A minibinder against a short-chain alcohol dehydrogenase

The starting design was a 67-residue minibinder, made of three helices and a short terminal strand, set against a short-chain alcohol dehydrogenase from Pseudomonadota. All structures and outcomes described here were computed, and none was measured in an experiment.

Target sequence: MQRQKSGHIINTSSVAGHLVRPGGVVYSATKHAVRVISEGLRQEVKPFNIRSTIISPGAIKTELPDHISESDIAAGVKDFCDNFAIPADSFARCVVFAISQPDDVDINEILYRPTAQQL

Starting design: SRLERKIAELRRIRERIAGMRGSSDEEIIRVVTEFARIMPEVLQAAVEEGASDWPEILSLFNLYINN

Here is the predicted structure of the unmutated complex.
């Protein structure tokens, strides 16, 4: 147990964890909370030599259907689900970048957007 | 359901990633890319099926990699 090699926790947040837009307040609050929880986790796992990184991908905005029911979280999820905005291999390359750092370097957050994304 | 199938698929890949000690960067990129492709599919299915257990669903997007 005390000889366990260090590992790496990857927490997925969003650009919405760094900004708030009208109609996405609850989703933004949730993604901000992921970042706060992740910092707390980072501190709690220090005795075990476990590193942690928040990955916050951006997205091109999506059009919401007329019948999106009632949940602010659902609206923010649709923004995240725009497959055109976040190449899946870019997420994977960020993970490898973070875990491949020397053991004495702890990358705690990577925030990225498609280059065409303004907000 | 489609959501349940997608969640099961995501969990299998998540466990595979946790077991990748000693894997090359290229192999890790390949498997994590697969994980990243499924995440929005889980979210889309959850919205379409009216899921209510969002904290549990979102917790599936955390990874652990033993390196």
């Amino acid at each position: 147990m005390q000889r366990q090699k260090s590992g790496h926790i990857i927490n997925t947040s969003s650009v919405a964890g760094h900004l708030v837009r009208p109609g996405g307040v609850v989703y933004s609050a949730t993604k901000h909370a992921v970042r706060v929880i992740s910092e707390g986790l980072r501190q709690e796992v220090k005795p075990f030599n476990i590193r942690s990184t928040i990955i916050s991908p951006g997205a091109i905005k999506t059009e919401l259907p007329d019948h999106i029911s009632e949940s602010d979280i659902a609206a923010g999820v649709k923004d995240f689900c725009d497959n055109f905005a976040i190449p899946a291999d870019s997420f994977a390359r960020c993970v490898v970048f973070a875990i491949s750092q020397p053991d004495d370097v702890d990358i705690n957050e990577i925030l990225y957007r498609p280059t065409a994304q303004q907000l | 359901s489609r959501l349940e199938r997608k969640i099961a698929e995501l969990r299998r890949i998540r466990e595979r990633i946790a077991g990748m000690r000693g894997s090359s960067d290229e192999e890790i990129i390949r498997v994590v890319t697969e994980f990243a492709r499924i995440m929005p599919e889980v979210l889309q299915a959850a919205v379409e099926e009216g899921a209510s257990d969002w904290p549990e669903i979102l917790s599936l997007f955390n990874l652990y990699i033993n390196n």

The binder's second helix lay along the target helix spanning A88 to I99, presenting D25, I28, I29, V32, T33, A36 and M39. Binder P40, L43, V47 and W54 met the target between I73 and C81. The terminal strand paired with a target strand, binder L63 and I65 making backbone hydrogen bonds with target I10 and H8, while the backbone of binder F61 bonded to target T12.

(1) Y64F removed the hydroxyl from a strand tyrosine that rested on target G7. Predicted affinity stood about level with that of the starting design. The phenylalanine kept G7 and also reached target I50, so the hydroxyl seemed dispensable, but the replacement was not kept.

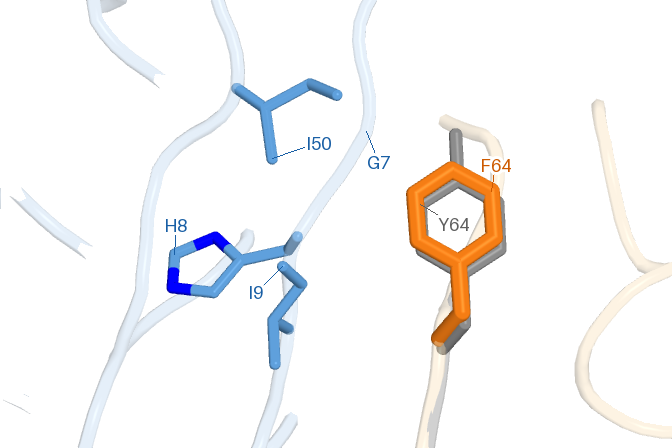
Y64F beside target G7, H8, I9 and I50, with the old side chain gray, the new one orange and target residues blue. These views use one predicted model apiece and draw its polar contacts as dashes; the text goes by what most predictions agree on, which may be fewer bonds.

(2) Q44R and L58F altered a second-helix glutamine that grazed target C81 and a third-helix leucine that grazed target T30 and K31. With both in place, the target was expected to be held about as tightly as before. R44 bonded to the C81 backbone and formed a salt bridge with target D82, while F58 lay against target Y27, T30, K31, I73 and V77. The added contacts brought no evident benefit, and neither replacement was retained.

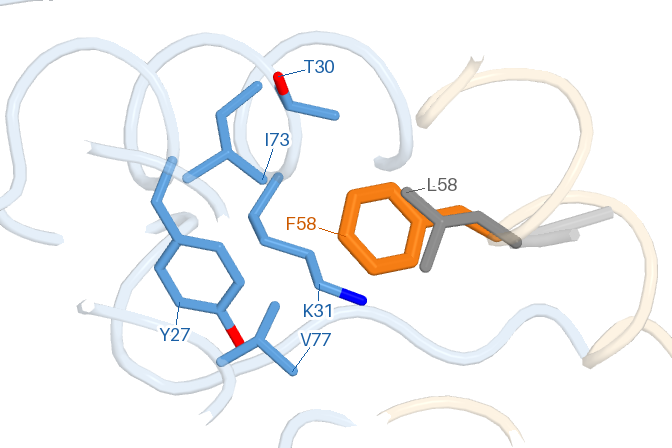
L58F among target Y27, T30, K31, I73 and V77.

(3) N67S shortened the binder's last residue, which brushed target K5, S6 and I99. What followed for computed binding was no net effect. The serine made a backbone hydrogen bond with target S6, perhaps worth little at a mobile chain end, and N67 stayed.

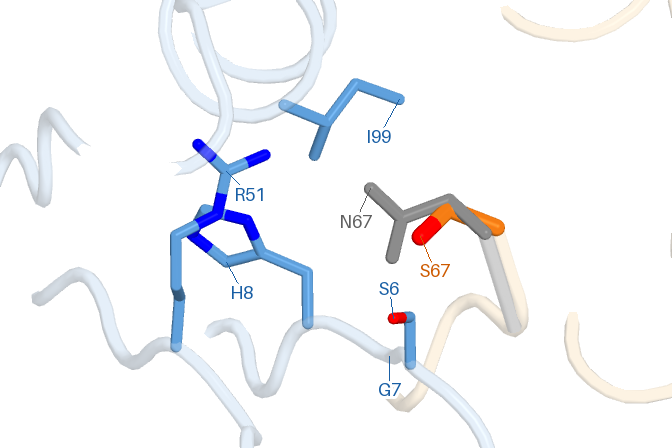
N67S near target S6, G7, H8, R51 and I99.

(4) D25P and I28Y changed the beginning of the second helix, where both old residues touched target V96 and I28 also touched target I99. In the model, the pair seemed to favor complex formation, and this mutant became the best design so far. P25 only skimmed V96, and Y28 rested on I99. Proline often suits the first turn of a helix, and tyrosine offers a broad face to an aliphatic neighbor, but this mutant could not apportion the credit.

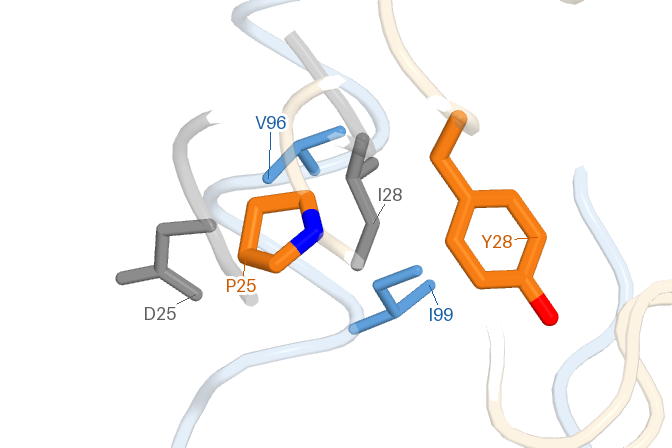
I28Y and D25P beside target V96 and I99.

(5) Y28I restored isoleucine in place of the tyrosine lying on target I99, leaving binder P25 as it was. Predicted binding went down. The isoleucine touched both V96 and I99 of the target, so the contacts did not explain the loss. The reversal nevertheless indicated that tyrosine contributed in its own right when proline was present, and Y28 was kept.

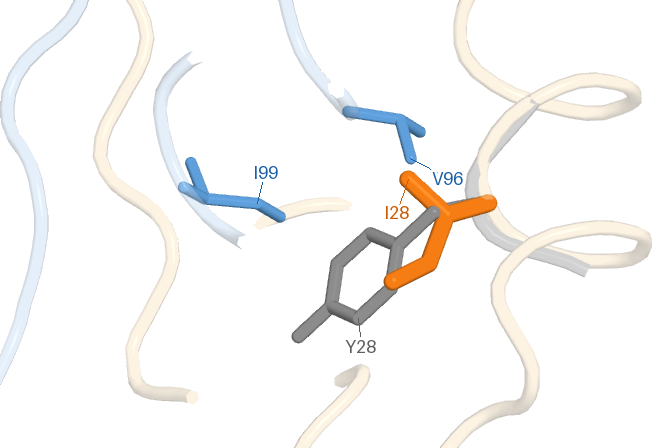
Y28I beside target V96 and I99.

(6) F35L replaced a second-helix phenylalanine that made only glancing contact with target F91. Modeling suggested that the binder lost a great deal of affinity, and F35 remained. The mutant could not be placed reliably on the target. Since the ring had touched the target so lightly, it may have mattered mainly by supporting the binder's own fold.

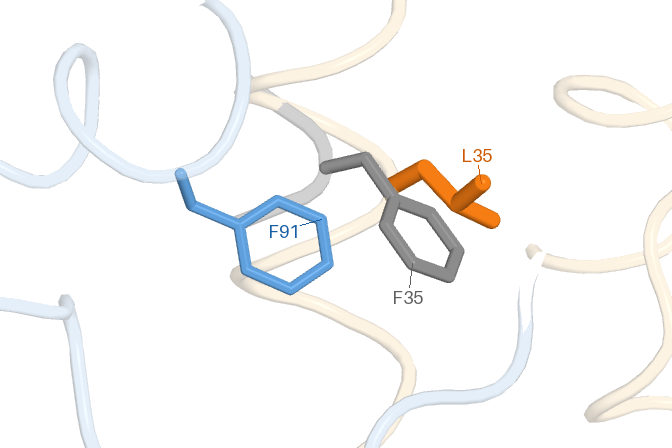
F35L near target F91.

(7) A36V enlarged a second-helix alanine seated against target A88 and F91. Predicted affinity stood below that of the best design so far, and the valine was dropped. It touched the same residues, but binder V32 and M39 both lost F91. New contacts elsewhere, from binder L43, V47 and N62 to target V77, I68 and T12 respectively, did not compensate. The branched side chain probably crowded a place where the helices approached closely.

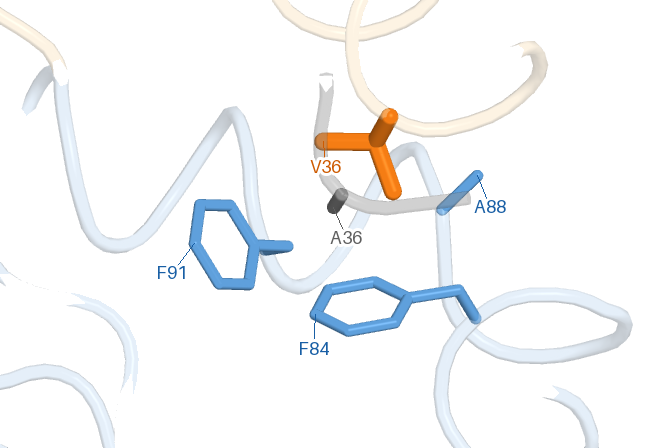
A36V beside target F84, A88 and F91.

(8) A36Q put a longer, polar side chain in the same seat against target A88 and F91. The target was expected to be held far more weakly, and no dependable arrangement of the complex emerged. Both results at this position suggested a shortage of room, with glutamine perhaps also paying to bury its amide. Alanine was retained.

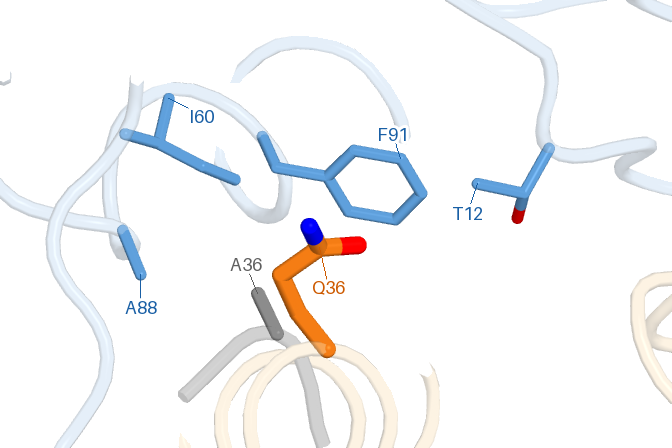
A36Q with target T12, I60, A88 and F91.

(9) N67E made the terminal side chain acidic, replacing an asparagine that by then hydrogen-bonded to the backbone of target I99. No net change in predicted binding followed. E67 paired with the backbone of target S6, lay against S6 and G7, and formed a salt bridge with target R51, while binder I65 gained packing against target H8. As with serine, the new bonds may have been too exposed to count for much, and N67 stayed.

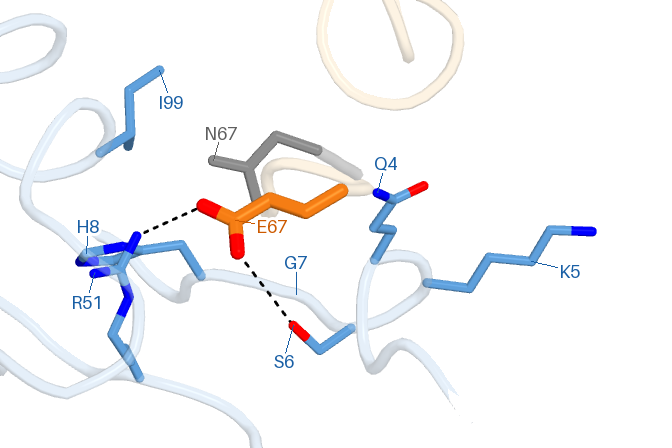
N67E near target S6, G7, H8, R51 and I99.

(10) F61V removed the ring from a residue at the end of the third helix whose backbone bonded to target T12. Relative to the best design so far, it seemed strongly to disfavor the modeled complex, and it was discarded. Valine still bonded to T12 and touched target V34, but the binder shifted: its M39 lost target F91, while its I29 and F35 gained target A92 and F91. The ring had plausibly helped to position the binder, a role that the smaller valine, also less suited to a helix, could not fill.

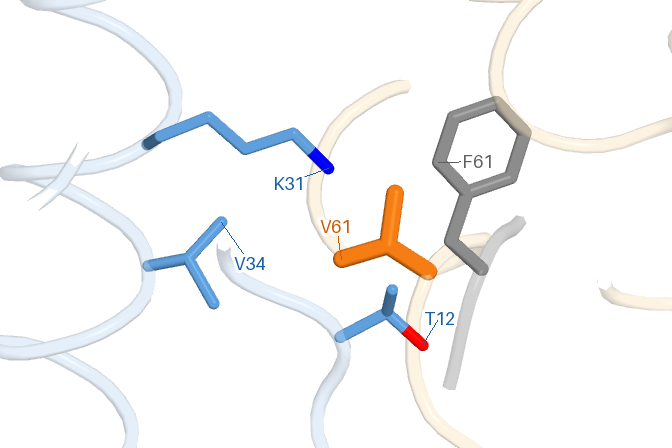
F61V beside target T12, K31 and V34.

(11) L63Y and I65L altered the strand residues that paired with target I10 and H8, their side chains resting on target I10 and I99. Computed binding went down sharply, and neither was kept. With no trustworthy placement of the binder, new contacts could not be read. A bulky, hydroxyl-bearing tyrosine might have fitted poorly against I10, but this mutant did not separate the two replacements.

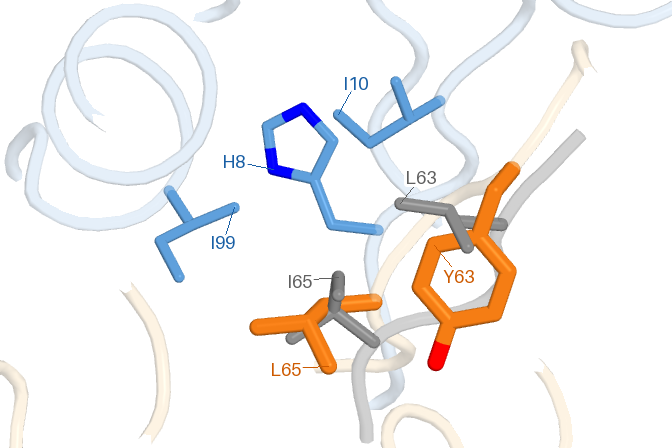
I65L and L63Y, laid onto the earlier design's pose, with target H8, I10 and I99.

(12) M39W exchanged a second-helix methionine lying against target T12 and F91 for tryptophan. Modeling suggested that the binder lost affinity, so M39 remained. Tryptophan kept T12 but lost F91, although binder F35 now met that ring. A flexible methionine probably followed this surface better than a rigid indole could.

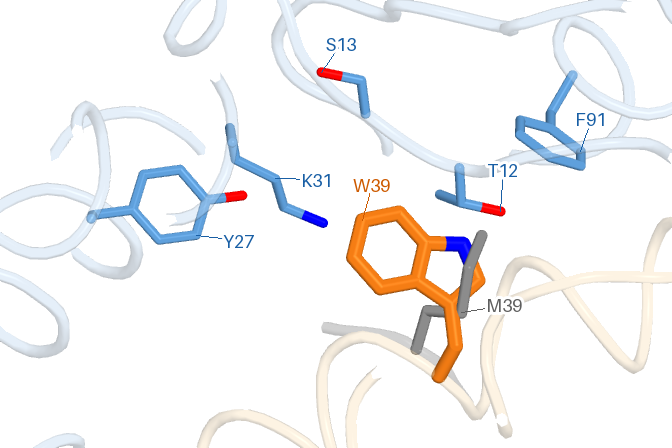
M39W among target T12, S13, Y27, K31 and F91.

(13) L43E introduced a charge at a second-helix leucine that, in the best design so far, leaned on target Y27. Predicted affinity stood above that of its parent, and E43 was carried forward. The glutamate preserved the packing against Y27, hydrogen-bonded to it and formed a salt bridge with target K31. Its methylene groups apparently did the leucine's work while its carboxylate found polar partners that leucine could not use.

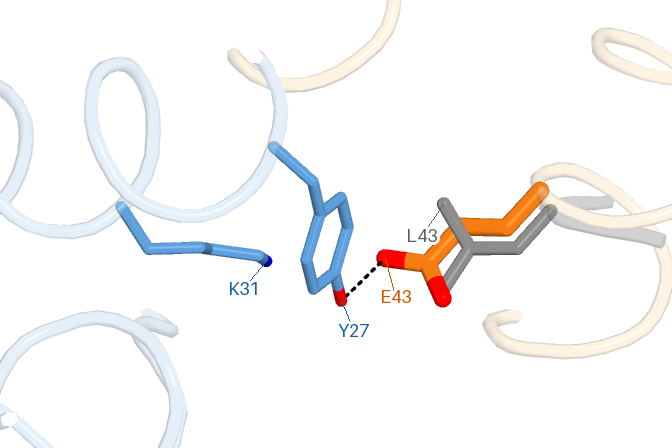
L43E beside target Y27 and K31.

(14) E34R reversed the charge of a second-helix residue that had no lasting contact with the target. The target was expected to be held about equally tightly. Arginine found no regular partner either, which probably explained the indifference, and it was not adopted.

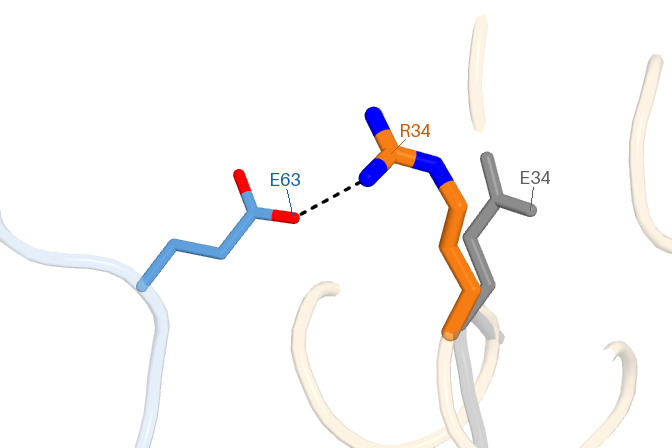
E34R with target E63.

(15) L58Y and I65L changed a third-helix leucine on target T30 and K31, and the strand isoleucine that paired with target H8 and touched target I99. The predicted result was neither enhancement nor impairment, and the pair was set aside. Both positions kept their contacts, and L65 added target V95. Binder E41 gained a hydrogen bond to the backbone of target E63, while binder E43 lost its packing against target Y27. The apparent tolerance of L65 here made L63Y the likelier cause of the loss in mutant 11.

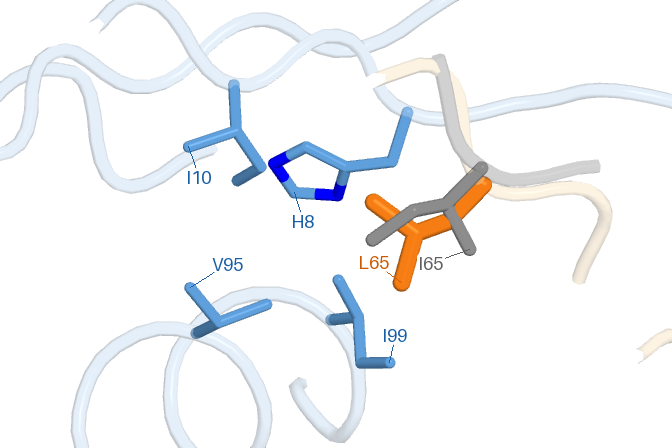
I65L beside target H8, I10, V95 and I99.

(16) I29V and Y64N trimmed a second-helix isoleucine on target A92 and V96, and the strand tyrosine on target G7. In the model, they seemed to leave complex formation unaffected, and neither was retained. V29 kept only V96, N64 brushed target H8 and I9, and binder E41 again bonded to the backbone of target E63. The lost packing was presumably peripheral.

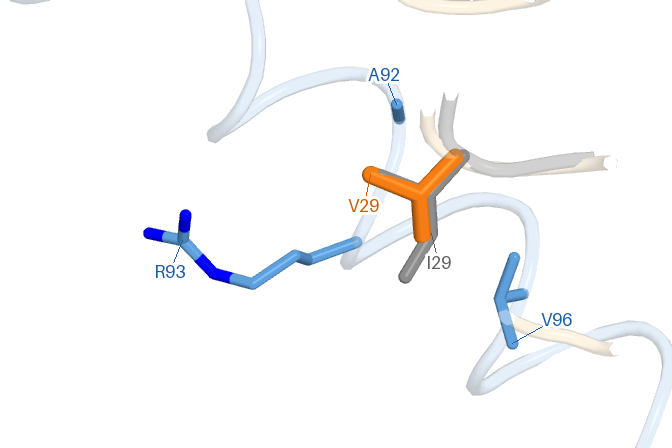
I29V beside target A92, R93 and V96.

(17) L10M changed a first-helix leucine that lay away from the target. Predicted binding stayed flat, and L10 was left in place. Methionine likewise made no lasting contact, as befitted a conservative change remote from the interface. A hydrogen bond appeared between binder Q44 and target D66 without evident benefit.

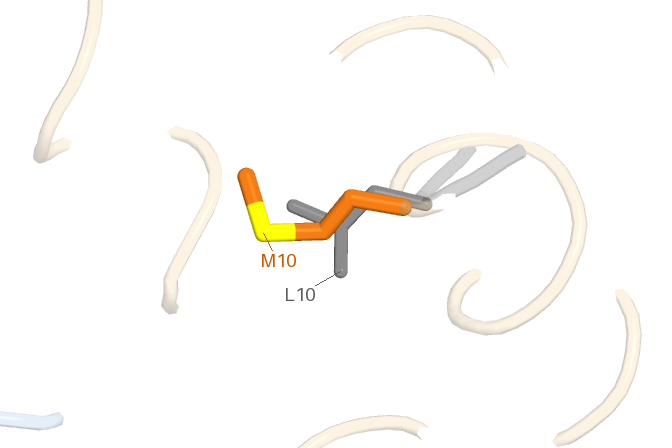
L10M, with no target residue close enough to be drawn.

(18) L58H placed histidine where the third-helix leucine rested on target T30 and K31. Modeling suggested that the binder gained affinity, and H58 was kept. It held both contacts and added target Y27, while binder W54 settled against T30. Reaching Y27 was probably not the whole explanation, since phenylalanine had done so too. A compact, polar ring may have suited this partly polar site better than phenylalanine or tyrosine, although each of those had been tried only alongside another replacement.

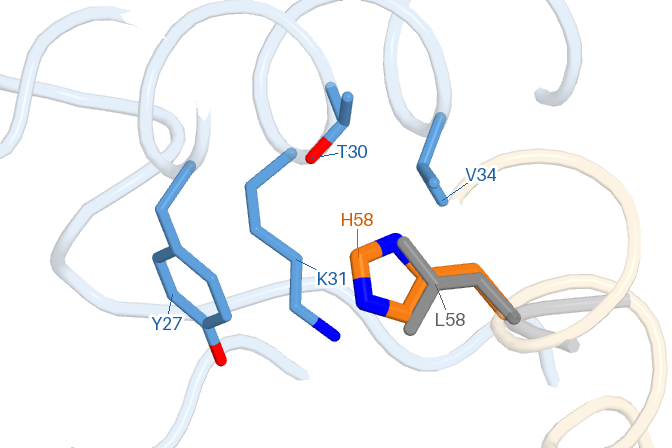
L58H among target Y27, T30, K31 and V34.

The best design overall was mutant 18, carrying D25P, I28Y, L43E and L58H. It was predicted to bind far better than the starting design, and its interface was modeled with confidence.

Final design: SRLERKIAELRRIRERIAGMRGSSPEEYIRVVTEFARIMPEVEQAAVEEGASDWPEIHSLFNLYINN

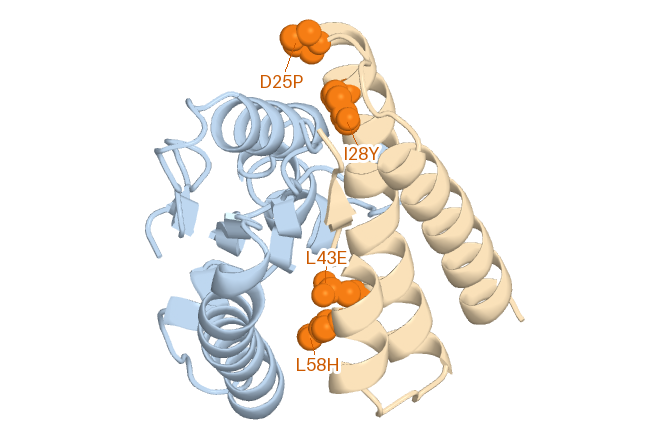
The final complex, with the target pale blue, the binder pale orange and the side chains that differ from the start as orange spheres.

The predictions favored a binder that covered the target's nonpolar surface from A88 to I99 and paired with its strand from H8 to T12. Binder V32, a small A36 and a flexible M39 gathered around target F91, while aliphatic L63 and I65 carried the strand pairing. Aromatic side chains were preferred at binder positions 28, 35 and 61, even where direct contact was sparse. Near target Y27 and K31, the preference was for polar partners, glutamate at binder position 43 and histidine at 58.

The changes predicted to harm binding were enlarging binder A36, putting tryptophan at 39, exchanging Y28, F35 or F61 for smaller aliphatic residues and, probably, putting tyrosine at 63. The replacements tried at binder positions 10, 29, 34, 44, 64 and 67 offered no predicted gain, even when they added a salt bridge.